How can a small helical protein hold on to a surface made mostly of loops, where charged side chains lie among aromatic and greasy ones? That is the problem posed by this site on a DUF2778 domain-containing protein from Xanthobacter tagetidis.

Target: MARERDAYGDLATRDADKDHVPWAKADVALPTPGSGYAVYDIVGQTVYMPNGDRLEAHSGYGKMFDDPRHVSKRMVGPTPPNTYNLVMREALFHGVEAIRMHPVEKDKMFGRDGILTHSYLLGPRGDSNGCVSFRDYEKFLAAFKRGEVKQLIVVAELANPPAPANPLLAWLSGNKR

Starting binder, a 76-residue minibinder: HTVAELIDFFDVDPADVLGGTPASRRLLSLLRQMMAVIDDVDGNDPSAAEQERYQDRFVDLNQEYHRVRDAARAAQ

Predicted structure:
């Protein structure tokens, strides 16, 4: 059923339905050891790793930072939702061992290309030109080099994100911010 | 693009770019150059190689922005 998905732009101007967003929420299976993929939830600002790690990550720039409404916008939008095959970039990218993200569904890229994973390069918030920008990139890079992650699945928002790893600390952080 | 539009688009602190100092003028110039990169990409249908060059240039400009801003804030 997509009834909650019927509320695109028109219903987004009404305050009566706060759950409606103009993007599809994804029902993607989270990775497990040996699955070979990680999942990036743009709204959740989180990459879920096969070993159970949850890495903070971001994409997009300026006022479009982490906002899936803008995934079609070159240079400034977040990473387009897709499945990406990962290959190490041949040379460093601004001093970083960046990983190339090759989309499986090339027709869902909005003309965008050259998307990478990397550490923070565009300021302390983790802004990017659409690359997936990690706070603790060395953890993602190490997992990739060990062969644990061959694909990155990018979604606008997980429909059912997992509970926080430490619910007491997550409750305090979420309620006290 | 107006100064107000650049501040809003790039989500920067207005105090960094509106001070009338050489540093603030340099920061505003960098925002304009970054916007020019975005405008060029939006106005064209760049090849994969062109998109990579635009990205390289944008990252360079942005890193210079932060370098100049941090130096200016430290001198205050």
């Amino acid at each position: 059923m997509a009834r909650e998905r019927d509320a695109y732009g028109d219903l987004a101007t009404r305050d009566a339905d706060k759950d409606h967003v103009p993007w599809a929420k994804a029902d993607v299976a989270l990775p497990t050891p040996g699955s070979g993929y990680a999942v990036y939830d743009i709204v959740g600002q989180t990459v879920y790793m096969p070993n159970g790690d949850r890495l903070e990550a971001h994409s997009g720039y300026g006022k479009m930072f982490d906002d899936p409404r803008h995934v079609s916008k070159r240079m400034v939008g977040p990473t387009p939702p897709n499945t990406y095959n990962l290959v190490m970039r041949e040379a460093l990218f601004h001093g970083v061992e960046a990983i190339r993200m090759h989309p499986v569904e090339k027709d869902k890229m909005f003309g965008r290309d050259g998307i990478l994973t990397h550490s923070y390069l565009l300021g302390p918030r983790g802004d990017s030109n659409g690359c997936v920008s990690f706070r603790d990139y060395e953890k993602f890079l190490a997992a990739f080099k060990r062969g644990e992650v061959k694909q990155l699945i990018v979604v606008a928002e997980l429909a059912n994100p997992p509970a926080p790893a430490n619910p007491l600390l997550a409750w305090l952080s979420g309620n006290k911010r | 693009h107006t100064v107000a539009e650049l501040i809003d688009f790039f989500d920067v602190d207005p105090a960094d770019v509106l001070g009338g100092t050489p540093a603030s003028r340099r920061l505003l110039s960098l925002l304009r150059q970054m916007m020019a990169v975005i405008d060029d990409v939006d106005g064209n249908d760049p090849s994969a190689a062109e998109q990579e060059r635009y990205q390289d240039r944008f990252v360079d400009l942005n890193q210079e922005y932060h370098r100049v801003r941090d130096a200016a804030r430290a001198a205050q």

All structures and changes in binding here come from prediction, not experiment. Every edit is to the binder, and each variant is built on and compared with the current lead, initially the starting design.

Q: Binder Val37 in helix 2 grazes target Met75, while Gln51 in helix 3 hydrogen-bonds to the backbone of target Gly111 and Asp113. Does p.Val37Phe + p.Gln51Asn weaken predicted binding?

A: Yes, it is predicted to be weaker. Phe37 finds no stable partner, and the shorter Asn51 bonds only to Asp113. Lost reach may matter, but either edit could be responsible.

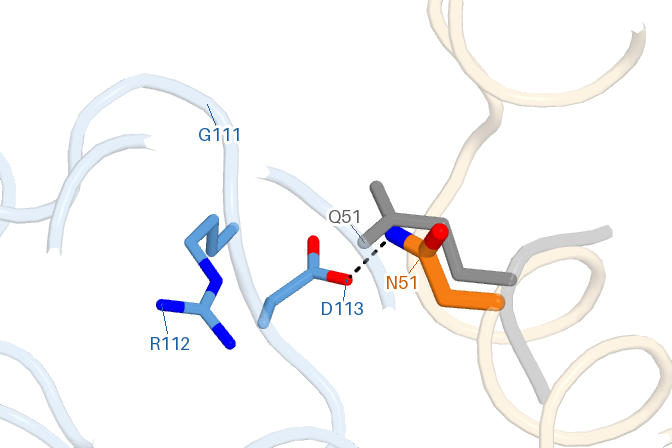
The p.Gln51Asn edit near Gly111, Arg112 and Asp113, with the old side chain gray, the new one orange and target residues blue. Throughout, dashed lines are the polar contacts of just the one model drawn; some don't hold up in repeat predictions, and the text doesn't count them.

Q: Binder Asn62 in helix 3 hydrogen-bonds to target Tyr61 and rests against it and Leu122. Could p.Asn62Arg cost the binder some grip?

A: No, the modelled grip tightens, and this variant becomes the current lead. Arg62 keeps the hydrogen bond and the Leu122 contact. Binder Phe9 now meets target Tyr61, and binder Glu52 meets target Gly114, so the benefit may be indirect.

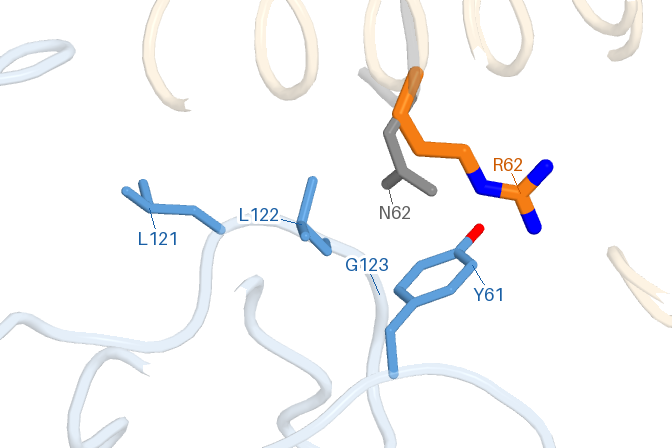
The p.Asn62Arg edit with target Tyr61, Leu121, Leu122 and Gly123.

Q: Binder Glu52 in helix 3 forms salt bridges with target Arg89 and Arg100. Should I expect p.Glu52Arg to leave binding intact, or change it?

A: Expect a large change for the worse. Both bridges vanish and Arg52 sits near target Arg100, probably turning attraction into repulsion.

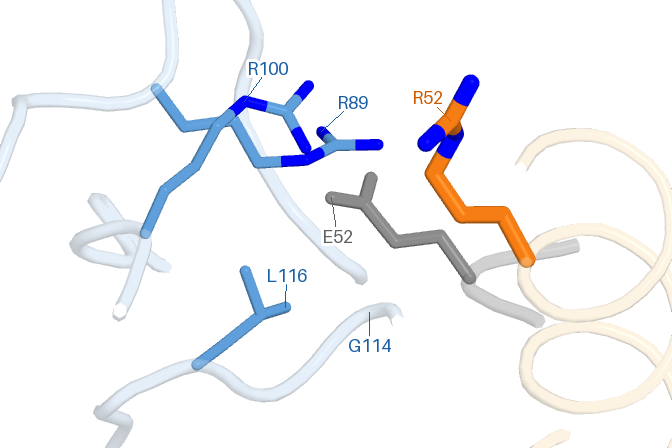
The p.Glu52Arg edit with target Arg89 and Arg100.

Q: Binder Ala48 in helix 3 lies against target Asp113. What is the predicted consequence of p.Ala48Gln for target engagement?

A: Probably weaker engagement. Gln48 touches the same residue, and the contacts do not explain the loss.

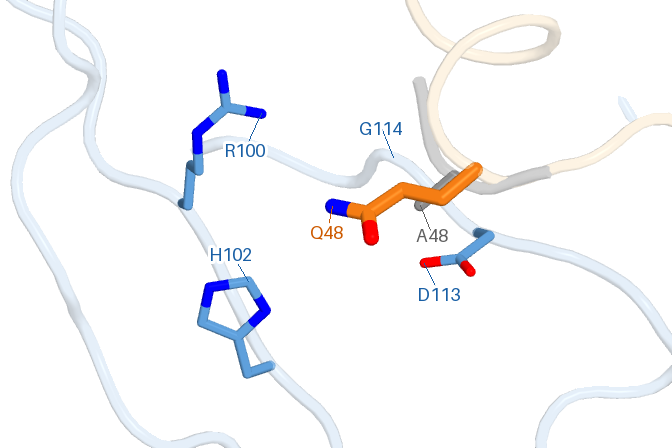
The p.Ala48Gln edit with target Arg100, His102, Asp113 and Gly114.

Q: Binder Phe10 in helix 1 leans on target Tyr61. Does p.Phe10Tyr improve predicted binding?

A: No, the variant is predicted to bind worse. Tyr10 still meets Tyr61, but its hydroxyl gains no hydrogen bond to the target and may be unwelcome in a spot suited to a nonpolar ring.

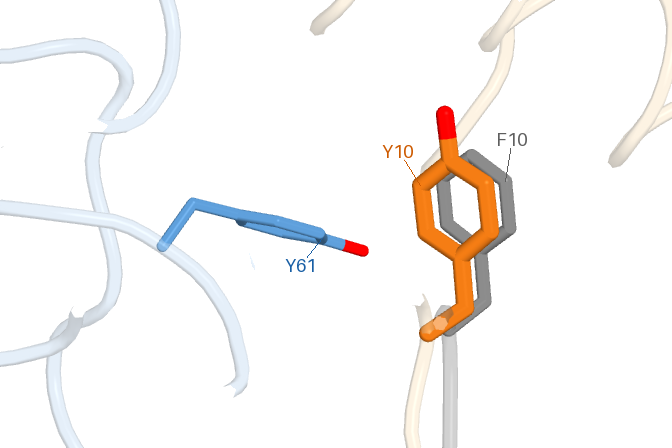
The p.Phe10Tyr edit beside target Tyr61.

Q: In helix 3, binder Asp56 hydrogen-bonds to target His94, and His66 only brushes target Leu122 and Gly123. Does p.Asp56Ser + p.His66Tyr make for a weaker binder?

A: No, a stronger one is predicted, and both edits enter the current lead. Ser56 keeps the bonding to His94 and nestles against it and target Phe93. Tyr66 has no persistent contact in this model, while binder Arg62 gains a bond to the backbone of target Leu122. A closer fit is plausible, but neither edit can be credited alone.

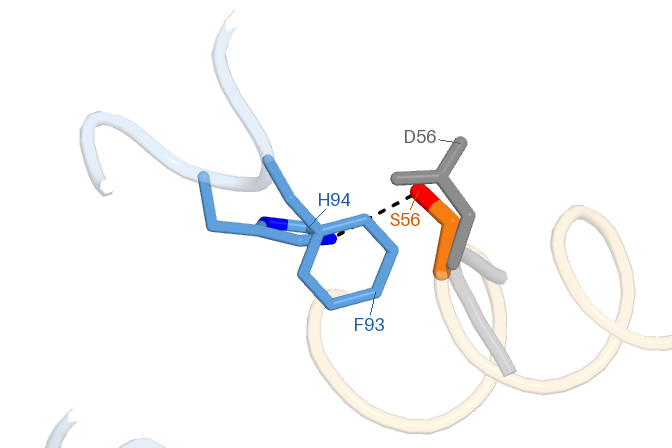
The p.Asp56Ser edit with target Phe93 and His94.

Q: Could p.Phe10Val, replacing the binder ring that rests on target Tyr61, cost some grip?

A: Yes, the computed grip loosens. Val10 still reaches Tyr61, but offers a smaller, nonaromatic surface. Taken with the tyrosine result, this suggests that both size and nonpolar character matter here.

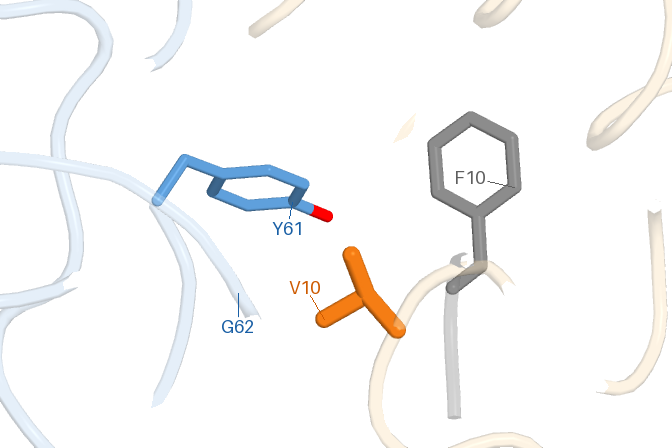
The p.Phe10Val edit with target Tyr61 and Gly62.

Q: Should I expect p.Ala48Glu, at the binder alanine touching target Asp113, to leave binding intact or change it?

A: Expect it to stay about intact, so the current lead keeps alanine. Glu48 touches Asp113 despite their like charges. The contacts leave unexplained why glutamate is tolerated where similarly sized glutamine is not.

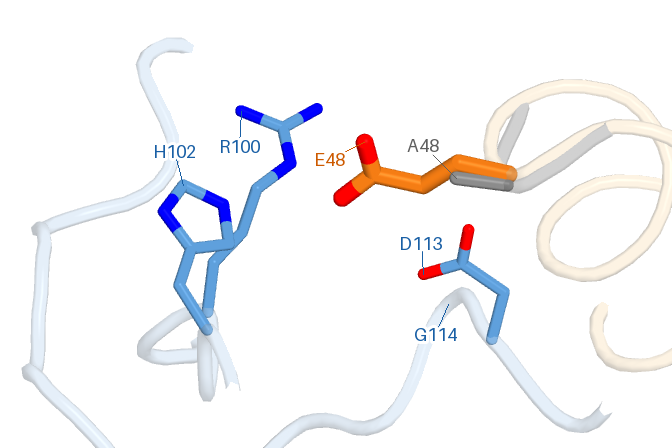
The p.Ala48Glu edit with target Arg100, His102, Asp113 and Gly114.

Q: Binder Phe58 in helix 3 fits among target Tyr61, Met75, Leu122 and Asn129. What is predicted for engagement after p.Phe58Ser?

A: Probably weaker engagement. Ser58 hydrogen-bonds to Asn129 but gives up the ring's packing. That bond and some gains around helix 1 apparently cannot repay the lost hydrophobic contact.

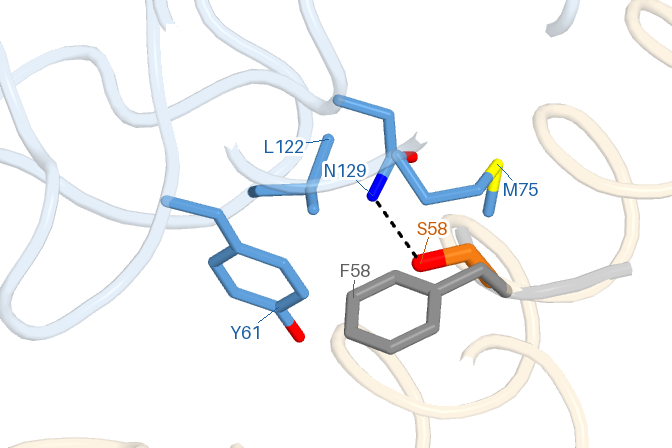
The p.Phe58Ser edit with target Tyr61, Met75, Leu122 and Asn129.

Q: Binder Pro46, in the loop before helix 3, just skims target Arg74. Does p.Pro46Asp make the binder bind better?

A: No, predicted binding stays about the same, and the edit is not kept. Asp46 forms a salt bridge with Arg74 while binder Asp45 loses its own, so one bridge seems simply to replace another.

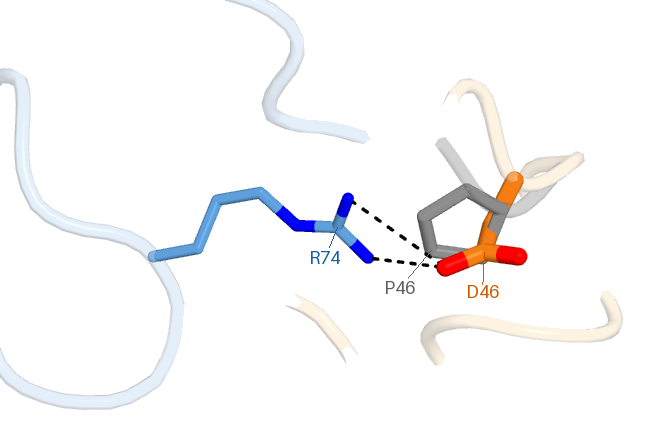
The p.Pro46Asp edit beside target Arg74.

Q: Does p.Phe58His, at the binder ring surrounded by target Tyr61, Met75, Leu122 and Asn129, weaken predicted binding?

A: Yes, it is predicted to be far weaker. His58 hydrogen-bonds to Tyr61 and Asn129 and still touches Met75, but loses Leu122. Binder Arg62 also loses its bond to that leucine's backbone. Burying polar atoms here is probably costly, though the contacts do not settle why histidine fares worse than serine.

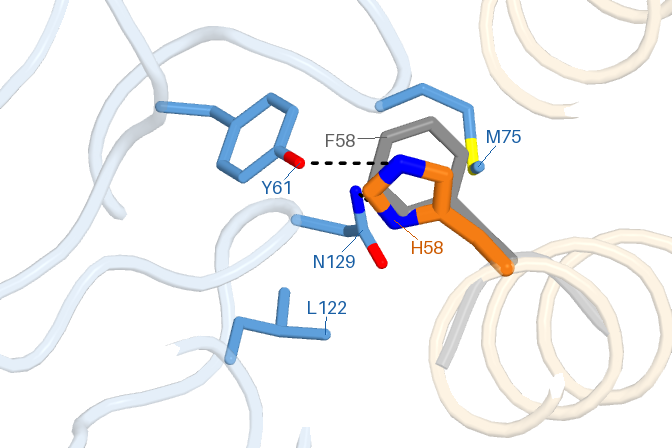
The p.Phe58His edit with target Tyr61, Met75, Leu122 and Asn129.

Q: Binder Arg62 now lies against target Tyr61 and Leu122 and bonds to the latter's backbone. Could p.Arg62Ser loosen the grip?

A: No, the predicted grip tightens, making this variant the current lead. Ser62 keeps those contacts and adds a hydrogen bond to Tyr61. Binder Phe9 and Asp11 gain contacts, while a few along helix 3 disappear. Serine may win by satisfying both hydrogen-bond partners with little flexibility to give up.

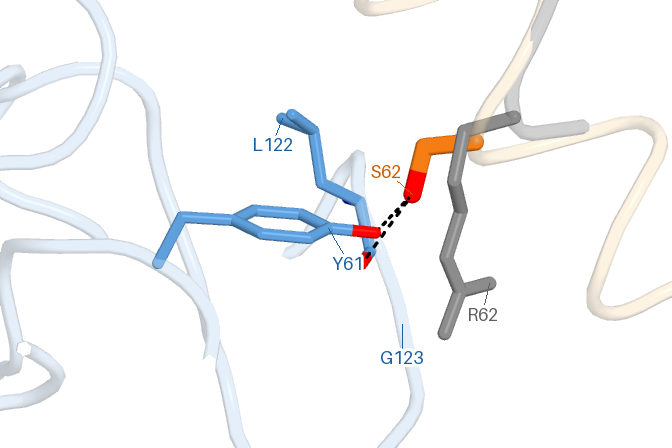
The p.Arg62Ser edit with target Tyr61, Leu122 and Gly123.

Q: Should I expect p.Glu52Lys, at the binder glutamate paired with target Arg89 and Arg100, to preserve binding or change it?

A: Expect a change for the worse. Lys52 forfeits both salt bridges and brings positive charge near Arg100, and binder residues 56, 58 and 59 each shed a contact. As with arginine, charge reversal is the likely cause.

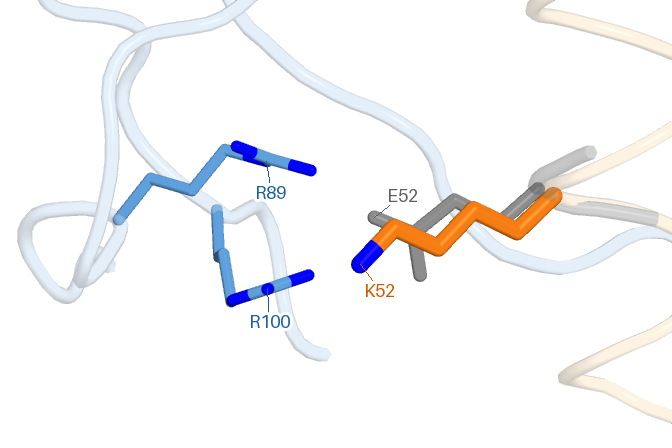
The p.Glu52Lys edit with target Arg89 and Arg100.

Q: Binder Ser62 hydrogen-bonds to target Tyr61 and the Leu122 backbone. What does p.Ser62Asp predict for engagement?

A: Probably weaker engagement. Asp62 keeps the Tyr61 bond, but its backbone partner becomes target Gly123, and binder Tyr66 loses touch with target Leu122. Unlike serine or arginine, a charged aspartate side chain cannot donate a hydrogen bond, which may make it a poorer match.

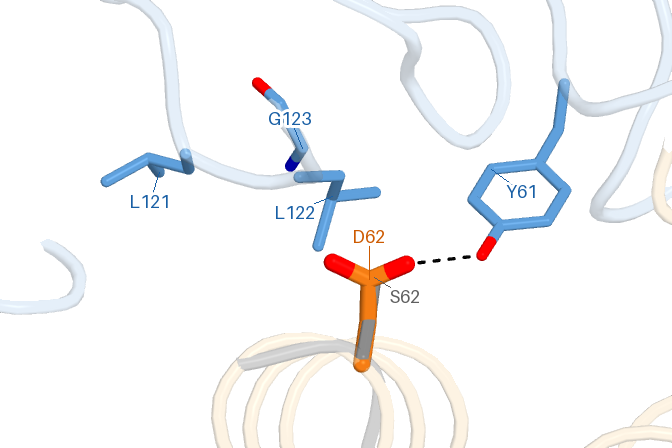
The p.Ser62Asp edit with target Tyr61, Leu122 and Gly123, the old binder laid onto the new pose.

Q: Binder Phe9 in helix 1 touches target Met64 and Val76 and bonds backbone to backbone with target Lys63, while binder Ser62 bonds to target Tyr61 and Leu122. Does p.Phe9Trp + p.Ser62Met improve predicted binding?

A: No, predicted binding is far worse. Both new residues keep the packing, but all three hydrogen bonds disappear. Tryptophan's bulk may displace the backbone, and methionine lacks serine's hydroxyl, though their shares of the loss cannot be separated.

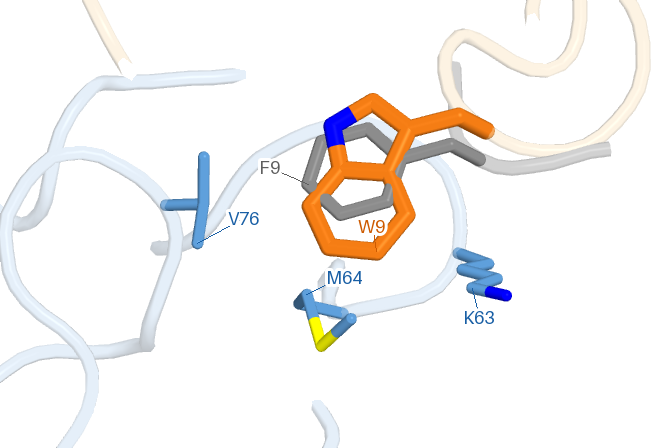
The p.Phe9Trp edit with target Lys63, Met64 and Val76.

Q: Binder Ser56 hydrogen-bonds to target His94. Does p.Ser56Val make a weaker binder?

A: No, computed binding is essentially unchanged, and the current lead keeps serine. Val56 rests against His94 without the hydrogen bond, suggesting that packing can substitute for it.

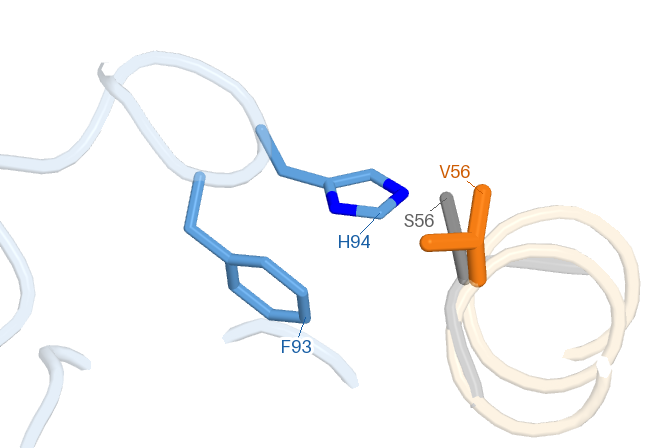
The p.Ser56Val edit with target Phe93 and His94.

The best design overall carries p.Asp56Ser + p.Asn62Ser + p.His66Tyr. It is predicted to bind far better than the start, with a confidently modelled interface.

Final binder: HTVAELIDFFDVDPADVLGGTPASRRLLSLLRQMMAVIDDVDGNDPSAAEQERYQSRFVDLSQEYYRVRDAARAAQ

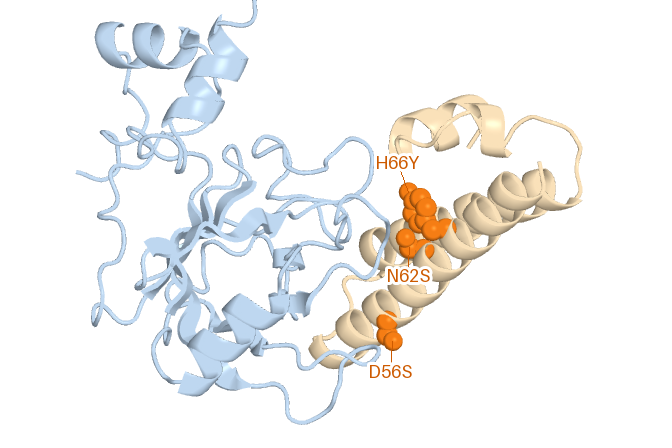
The whole final complex, with the target pale blue, the binder pale orange and side chains that differ from the start as orange spheres.

For this target, the predictions favor a nonpolar centre flanked by well-placed polar groups. Binder position 58 does best with phenylalanine among target Tyr61, Met75, Leu122 and Asn129, and position 10 with phenylalanine against Tyr61. Position 52 calls for glutamate facing target Arg89 and Arg100. At binder position 62, serine is the best residue tried, bonding to target Tyr61 and the Leu122 backbone.

Binder position 56 accepts serine or valine beside target His94, and one acidic loop residue seems enough for target Arg74. Binder Tyr66 ends up against target Leu122, Gly123 and Pro124, though its own contribution is untested. Binder Phe9 and Gln51 bond to the target's backbone and are sensible to keep, but were changed only alongside other edits.

The predictions argue against positive charge at binder position 52, polar replacements at 58, tyrosine or valine at 10, glutamine at 48 and aspartate at 62.